Changing a minibinder against an acyl-CoA thioester hydrolase

The surface this binder covers lies mainly at the two ends of its target, an acyl-CoA thioester hydrolase from Sphingomonadales. It comprises an extended C-terminal tail, a partly helical patch near the N-terminus, and the edge of a short strand. None of these binders has been made or tested, so all structures and outcomes are computed rather than measured.

Target sequence: MARPAPWRLDADRFAHRTLFQTRYQDLDPNGHINNVAYAALFESARVRFNAAIALDRWRDLRFLVAKVELNYLAEGHFPADVEIATAVGPIGGRSWHLLSTMFQDGVALATCDTVLVASKAADGLPPAMRAALAAAQSPAGDQSRASVSGSGLPS

Starting binder, 71 residues: QDLYWNFDVSFFDEDGDFQYLTIKNARLKKIAEGTYKGVFEIGDYVVTIYGFYDDDGDIYFQAFVRPRRNR

Folding the sequences together gives this model.
Amino acid sequence: MARPAPWRLDADRFAHRTLFQTRYQDLDPNGHINNVAYAALFESARVRFNAAIALDRWRDLRFLVAKVELNYLAEGHFPADVEIATAVGPIGGRSWHLLSTMFQDGVALATCDTVLVASKAADGLPPAMRAALAAAQSPAGDQSRASVSGSGLPS
Amino acid sequence: QDLYWNFDVSFFDEDGDFQYLTIKNARLKKIAEGTYKGVFEIGDYVVTIYGFYDDDGDIYFQAFVRPRRNR
């Protein structure tokens, strides 16, 4: 299984975050947050993210979800809150990606990558819409790669 | 649980000058299963180190550096 890029697992790399309370009714028989609840929480986070970047301005272009990919990394627990961070990923001609990660107590529980399409954008995304999406892309960062070697202080 | 490691970090700065930093007893905190992170302010730089365990239990690291903005 391919490991997510490190920035996906790092809450500090996301500008947009939404806090959600967990619910007892969402627990599976083992006492962990069930997989369907993860999907529902990610959906809620996407809707709140769209509002936060004012995408509703272009709703007449009819947004469709073309793909959702969930990766489950760790079990979630009740009653601790979860936090879902979201950034815009690649932007296509009339499509864009939303890249989300769910955290609990600072630990990534799952990632969710969603492809959206503006189905009525025959001539591509309006320039103002593209600019709004680009402004919400994960930051390129002010960091440069460095060489590193570790010497053990094991355990 | 936290990991503690010593690190040697090297890079070329914005002026093209070679920089070498040592971080002793560096604390890395878990941010996902098998993934750890530490952030260290060393001299004029902020160093971010990620640690990853592979399926065999071996750990490897990636480091990133930026200039410290406010001293």
């Amino acid at each position: 299984m391919a490991r997510p890029a490190p920035w996906r697992l790092d809450a500090d790399r996301f500008a947009h975050r939404t806090l959600f309370q967990t619910r007892y009714q969402d627990l599976d028989p083992n006492g962990h947050i069930n997989n369907v609840a993860y999907a529902a929480l990610f959906e809620s986070a996407r809707v709140r993210f769209n509002a936060a970047i004012a995408l509703d301005r272009w709703r007449d272009l009819r947004f469709l979800v073309a793909k959702v990919e969930l990766n489950y990394l760790a079990e979630g627990h009740f009653p601790a809150d979860v936090e879902i961070a979201t950034a815009v990923g690649p932007i296509g001609g009339r499509s864009w990606h939303l890249l989300s990660t769910m955290f609990q107590d600072g630990v990534a529980l799952a990632t969710c990558d969603t492809v959206l399409v503006a189905s009525k954008a025959a001539d591509g995304l309006p320039p103002a819409m593209r600019a709004a999406l680009a402004a919400a892309q994960s930051p390129a960062g002010d960091q440069s790669r460095a060489s590193v070697s570790g010497s053990g202080l094991p355990s | 649980q936290d990991l503690y490691w010593n690190f040697d970090v090297s890079f070329f700065d914005e002026d093209g000058d070679f920089q070498y930093l040592t971080i002793k007893n560096a604390r890395l905190k878990k941010i996902a299963e098998g993934t750890y992170k530490g952030v260290f302010e060393i001299g004029d730089y902020v160093v971010t180190i990620y640690g990853f365990y592979d399926d065999d239990g071996d750990i490897y690291f990636q480091a990133f550096v930026r200039p410290r903005r406010n001293r």

The binder's first and sixth strands form backbone hydrogen bonds with the tail, while its middle strands face the N-terminal patch. Each variant is built on the current lead, the best design so far, and compared with it.

Q: What follows from Tyr50→Asp in the binder's fifth strand, with Arg69→Leu in a loop?

A: The variant is far less likely to bind, by the model, and has no reliable placement. Tyr50 rests on target Pro6 and hydrogen-bonds to target Asp10, which an aspartate might repel. Leucine cannot keep Arg69's salt bridge to target Asp142. Either loss could matter.

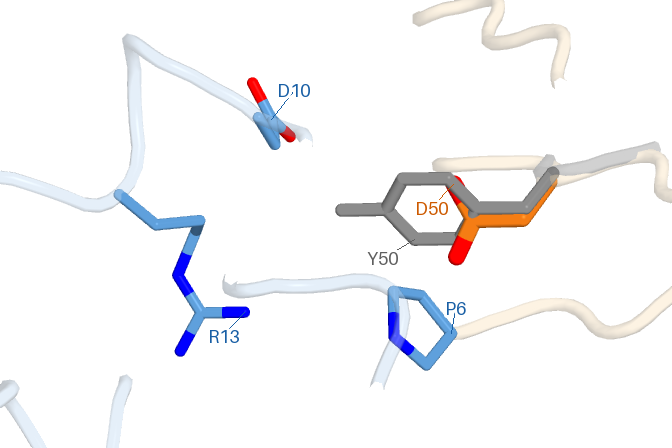
Tyr50→Asp overlaid on the earlier pose near target Pro6, Asp10 and Arg13, with the old side chain gray, the new one orange and target residues blue. In every panel, a dashed line is a polar contact in that particular model; some don't hold up in repeat predictions, and the text doesn't count them.

Q: How does Tyr50→Ile fare with Ala63→Tyr in the sixth strand?

A: It is expected to be a much weaker binder, and its pose is uncertain. Isoleucine lacks the hydroxyl for target Asp10. Ala63 sits against target Val148 and bonds to the backbone of target Ala146, so a large ring may crowd that pairing.

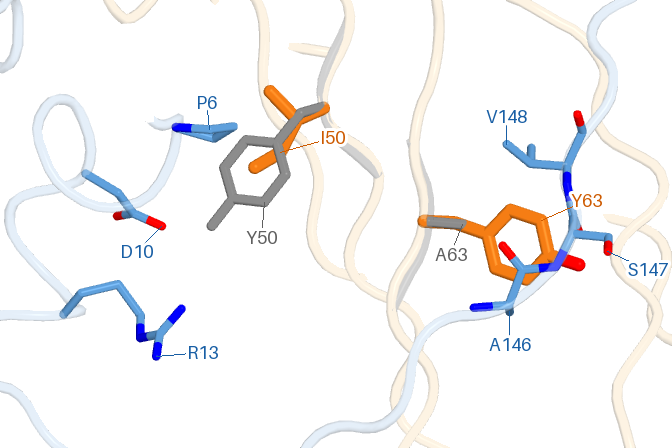
Ala63→Tyr and Tyr50→Ile overlaid on the earlier pose, near target Pro6, Asp10, Ala146 and Val148.

Q: What about Gln19→Val and Tyr60→Glu, in the second and sixth strands?

A: Predicted binding is about the same, and the current lead stays. Position 19 makes no lasting target contact. Tyr60 only grazes target Arg3, whereas glutamate forms a salt bridge with it, to no evident benefit.

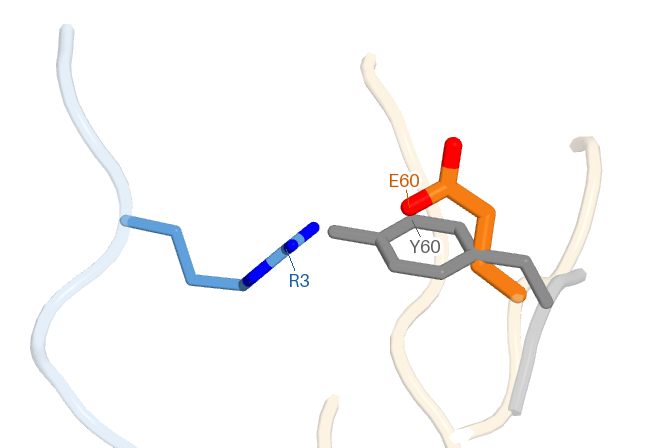
Tyr60→Glu beside target Arg3.

Q: What happens with Asn25→Gly and Glu33→Arg in loops, plus Gln62→Asp and Arg66→Glu in the sixth strand?

A: The variant is far inferior by the score and cannot be placed reliably. In the current lead, Asn25 touches target Leu153, Gln62 meets target Arg145, Arg66 lies against target Asp142 and Gln143, and Glu33 is peripheral. An acid near Asp142 could be repelled, though no change is isolated.

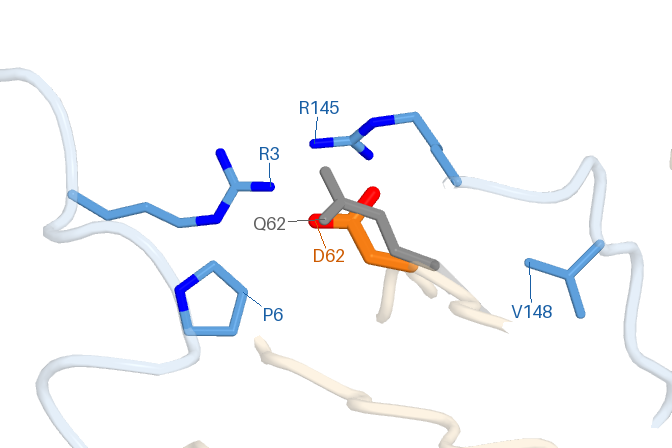
Gln62→Asp with target Arg3, Pro6, Arg145 and Val148.

Q: And Asn6→Asp in the first strand, with Gln62→Met?

A: This pair is predicted to bind more weakly. Asp6 keeps the backbone bond to target Ser151 but loses contact with target Leu153, perhaps because a charge suits that greasy neighbor poorly. Methionine lies against target Arg145 as glutamine does.

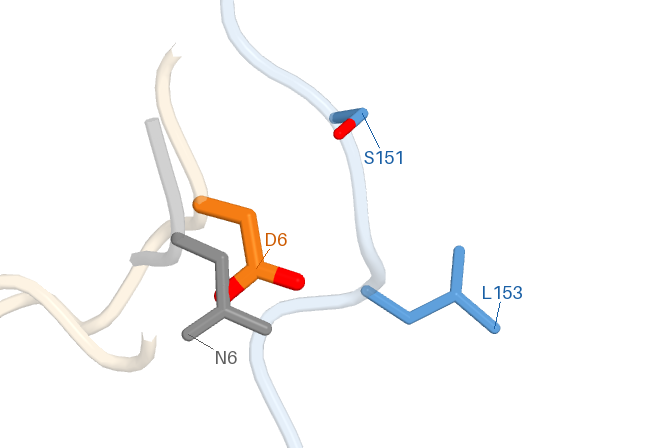
Asn6→Asp beside target Ser151 and Leu153.

Q: What comes of Trp5→Tyr, Phe52→Thr and Gln62→Glu on strands, with Glu14→Lys in a loop?

A: The variant is predicted to bind more tightly, and all four changes carry forward. Glu62 forms a salt bridge with target Arg145, a plausible but unisolated source of the gain. Tyr5 covers target Gly150, Ser151 and Gly152 as tryptophan does. The smaller Thr52 keeps target Arg3 but gives up Pro6, and position 14 stays clear of the target. Binder Val65 also stops packing against target Ser144.

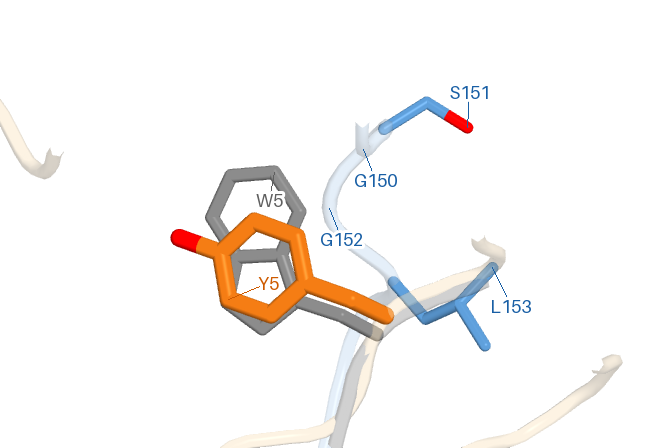
Trp5→Tyr over target Gly150, Ser151, Gly152 and Leu153.

Q: How do Asp17→Asn and Phe64→Trp, in the second and sixth strands, compare?

A: The result is superior by the score and becomes the current lead. The larger ring adds target Ser144 to its contacts with Gln143 and Arg145. Binder Tyr50 gains a hydrogen bond to target Arg13, and binder Glu62 now also packs against Arg145. Since position 17 has no lasting target contact, tryptophan is the likelier contributor.

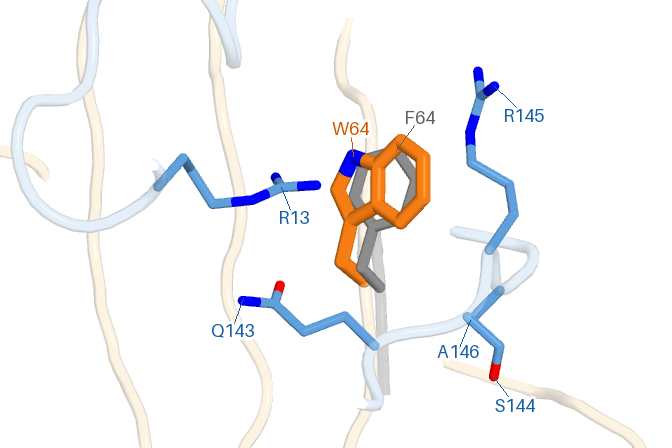
Phe64→Trp with target Arg13, Gln143, Ser144 and Arg145.

Q: What do the strand changes Val9→Asn, Tyr50→Arg, Glu62→Leu and Ala63→Lys do?

A: The model finds binding much less likely and offers no dependable pose. Val9 and Ala63 both touch target Val148, a nonpolar partner ill suited to polar replacements. Leucine cannot form the salt bridge to target Arg145, and Tyr50's ring is gone too.

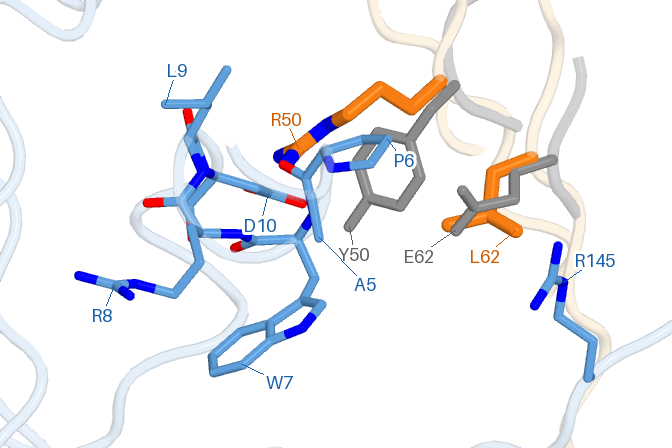
Glu62→Leu and Tyr50→Arg overlaid on the earlier pose, near target Pro6, Asp10 and Arg145.

Q: Where do Val9→Ala, Ile31→Met, Glu33→Phe and Tyr50→Glu lead?

A: A much weaker binder is expected, with its position unresolved. Alanine offers target Val148 less surface, and glutamate could put a like charge beside target Asp10. Ile31, in the third strand, normally touches target Leu9 and Asp10 and bonds to the backbone of Ala108, so several anchors change together.

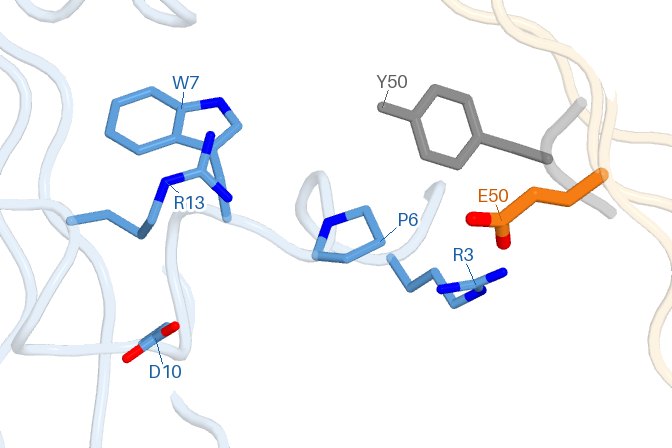
Tyr50→Glu with target Pro6, Asp10 and Arg13.

Q: What of Phe7→Lys and Asp8→Glu in the first strand, with Tyr50→Phe and Thr52→Asn in the fifth?

A: The variant is predicted to bind far more weakly and has no trustworthy pose. Phe50 keeps the ring but lacks the hydroxyl for target Asp10 and Arg13. Lysine replaces a ring covering target Val148 and Gly150. Asp8 binds through its backbone and Thr52 makes only glancing contact, so those changes seem less suspect.

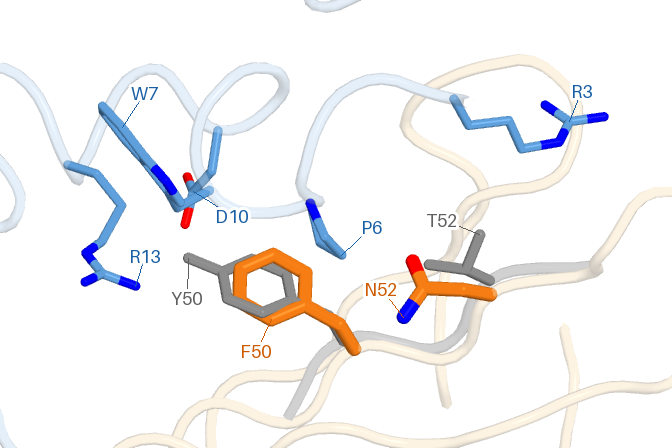
Tyr50→Phe and Thr52→Asn near target Arg3, Pro6, Asp10 and Arg13.

Q: How does Ala32→Val in the third strand fare with Tyr50→Ala?

A: By the score, it is far inferior. Neither position keeps a lasting target contact. Binder Ile31 also loses target Leu9, Asp10 and its backbone bond to Ala108. Although binder Tyr5 regains target Gly150, the hold on the N-terminal patch appears to loosen.

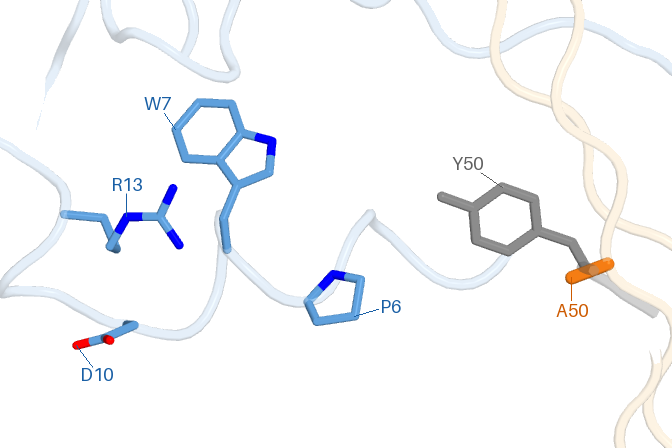
Tyr50→Ala with target Pro6, Asp10 and Arg13.

Q: What results from Tyr5→Met, Phe7→Leu, Glu62→His and Ala63→Asp in the tail-facing strands?

A: Binding is predicted to be weaker. Met5 retains only target Gly152, and Leu7 merely brushes the tail, suggesting that flat rings cover it better. His62 trades the salt bridge to target Arg145 for contact with target Pro6. Asp63 hydrogen-bonds to the backbone of target Arg145 and Ala146, but binder Trp64 and Val65 lose their hold on target Ser144.

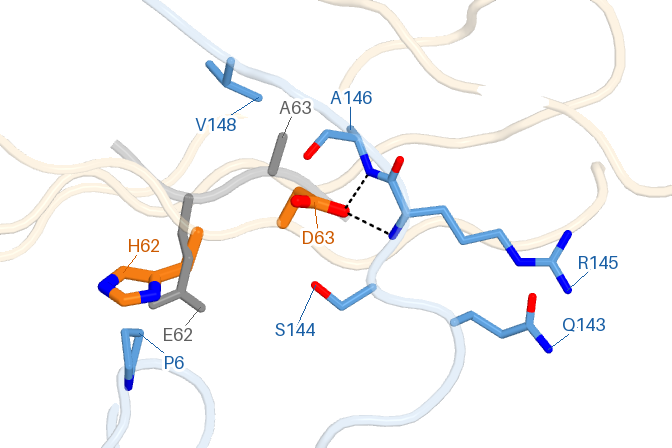
Ala63→Asp and Glu62→His near target Pro6, Ser144, Arg145 and Ala146.

Q: What about Phe11→Tyr in the first strand and Lys30→Arg in the third?

A: The variant is much less likely to bind, by the model. Yet Tyr11 still rests on target Ala146, and position 30 still only skims target Val107. The contacts do not explain the drop.

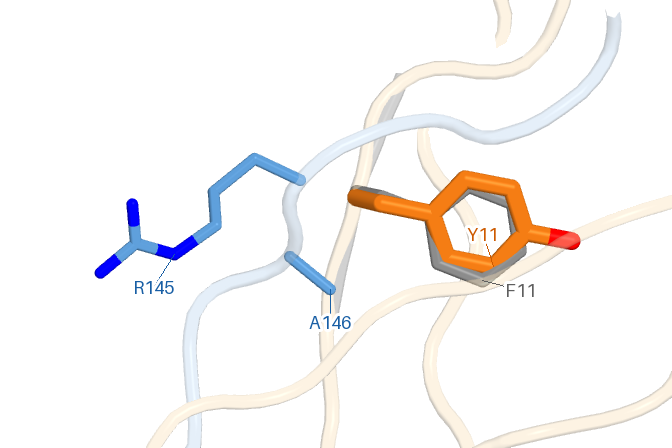
Phe11→Tyr beside target Arg145 and Ala146.

Q: How do Val9→Ala, Glu33→Asp, Tyr50→Leu and Phe61→Ser turn out?

A: Together they are expected to give a far weaker binder, and no pose is convincing. Val9 and the sixth strand's Phe61 both cover target Val148, so shrinking them probably exposes it. Leu50 cannot supply tyrosine's hydrogen bonds to target Asp10 and Arg13.

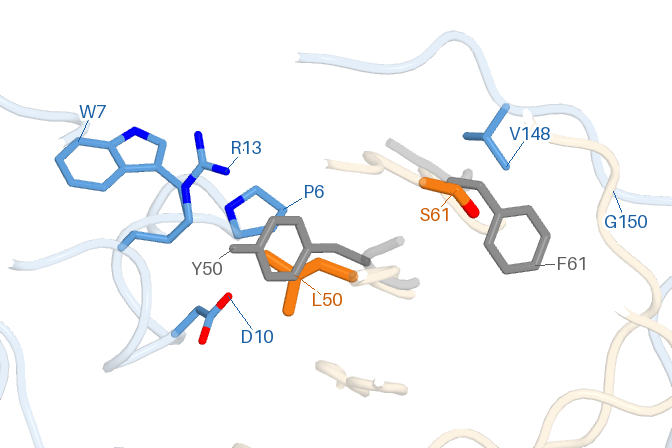
Tyr50→Leu and Phe61→Ser near target Pro6, Asp10, Val148 and Gly150.

Q: What happens when Glu33→Tyr accompanies Tyr60→Glu?

A: The pair is inferior by the score. Position 33 keeps its backbone hydrogen bond to target Arg3, and this time Glu60 finds no lasting partner. Losing Glu33's negative charge near Arg3 might matter, but the contacts show no clear cause.

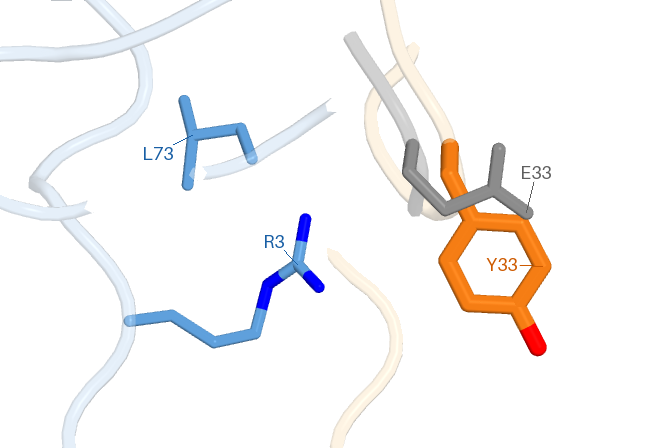
Glu33→Tyr with target Arg3 and Leu73.

Q: And Leu21→His in the second strand, with Gly34→Asp in a loop?

A: Predicted binding hardly changes, so the current lead stays. Position 21 remains off the interface. Asp34 turns a faint contact with target Arg3 into a salt bridge, and binder Trp64 reaches target Arg13 and Pro139. Again, pairing with Arg3 brings no clear gain.

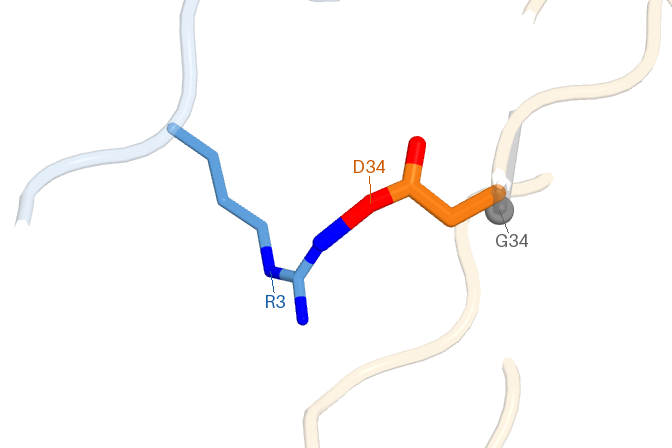
Gly34→Asp beside target Arg3.

Q: What do the loop changes Asn25→Tyr and Glu33→Asp bring?

A: The variant is predicted to bind more weakly. Tyr25 still touches target Leu153, and Asp33 keeps both the negative charge and the backbone bond to target Arg3. The contacts leave this result unexplained.

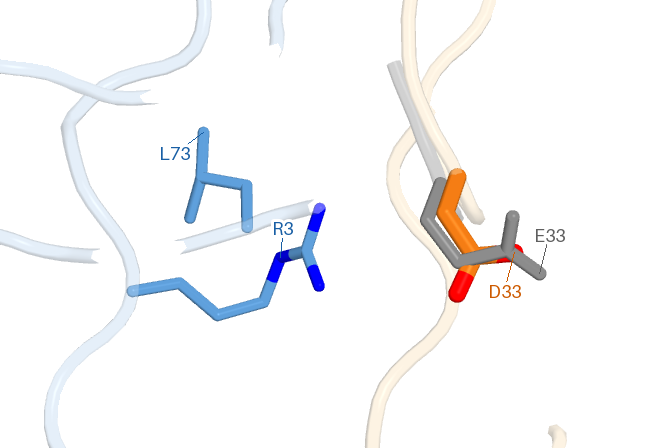
Glu33→Asp with target Arg3 and Leu73.

Q: How does Asp8→Phe fare with Ala32→Leu?

A: It is expected to be a weaker binder. Phe8 keeps the backbone bond to target Ser149. Leu32 touches target Leu9, but binder Ile31 and Thr35 lose that residue, and Ile31's bond to target Ala108 disappears. The similar loss in the Val32 variant suggests that extra bulk here displaces the third strand.

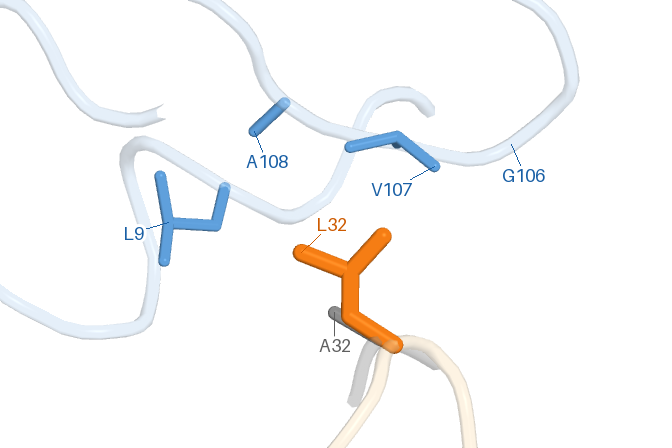
Ala32→Leu near target Leu9, Val107 and Ala108, with the old binder overlaid on the new pose.

The best design overall carries Trp5→Tyr, Glu14→Lys, Asp17→Asn, Phe52→Thr, Gln62→Glu and Phe64→Trp. It is predicted to bind far more tightly than the starting binder, with a confidently modelled interface.

Final sequence: QDLYYNFDVSFFDKDGNFQYLTIKNARLKKIAEGTYKGVFEIGDYVVTIYGTYDDDGDIYFEAWVRPRRNR

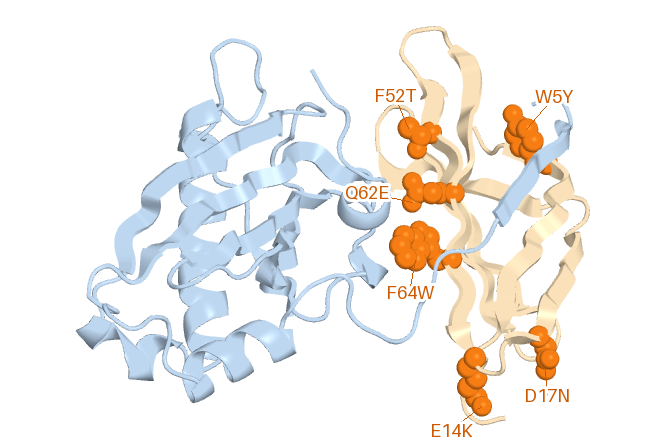
The final complex, with the target pale blue, the binder pale orange and side chains that differ from the start as orange spheres.

Along this target's tail, the predictions favor backbone pairing with the binder's first and sixth strands. They favor rings at binder positions 5, 7 and 61 and compact nonpolar residues at 9 and 63, covering target Val148 through Gly152. Glutamate at 62 and tryptophan at 64 suit the region around target Arg145, while binder Phe11 against target Ala146 and binder Arg66 and Arg69 near target Asp142 are best kept.

At the N-terminal patch, the predictions favor binder Tyr50, with a ring for target Pro6 and a hydroxyl for Asp10 and Arg13. Every variant replacing it fares far worse, though each carries other changes. Binder Ile31 and a small Ala32 meet target Leu9, and binder Lys37 pairs with target Asp10 and Asp12. The model argues against bulk at binder position 32 and against small or charged replacements for the residues covering target Val148, and it shows no clear reward for added salt bridges to target Arg3.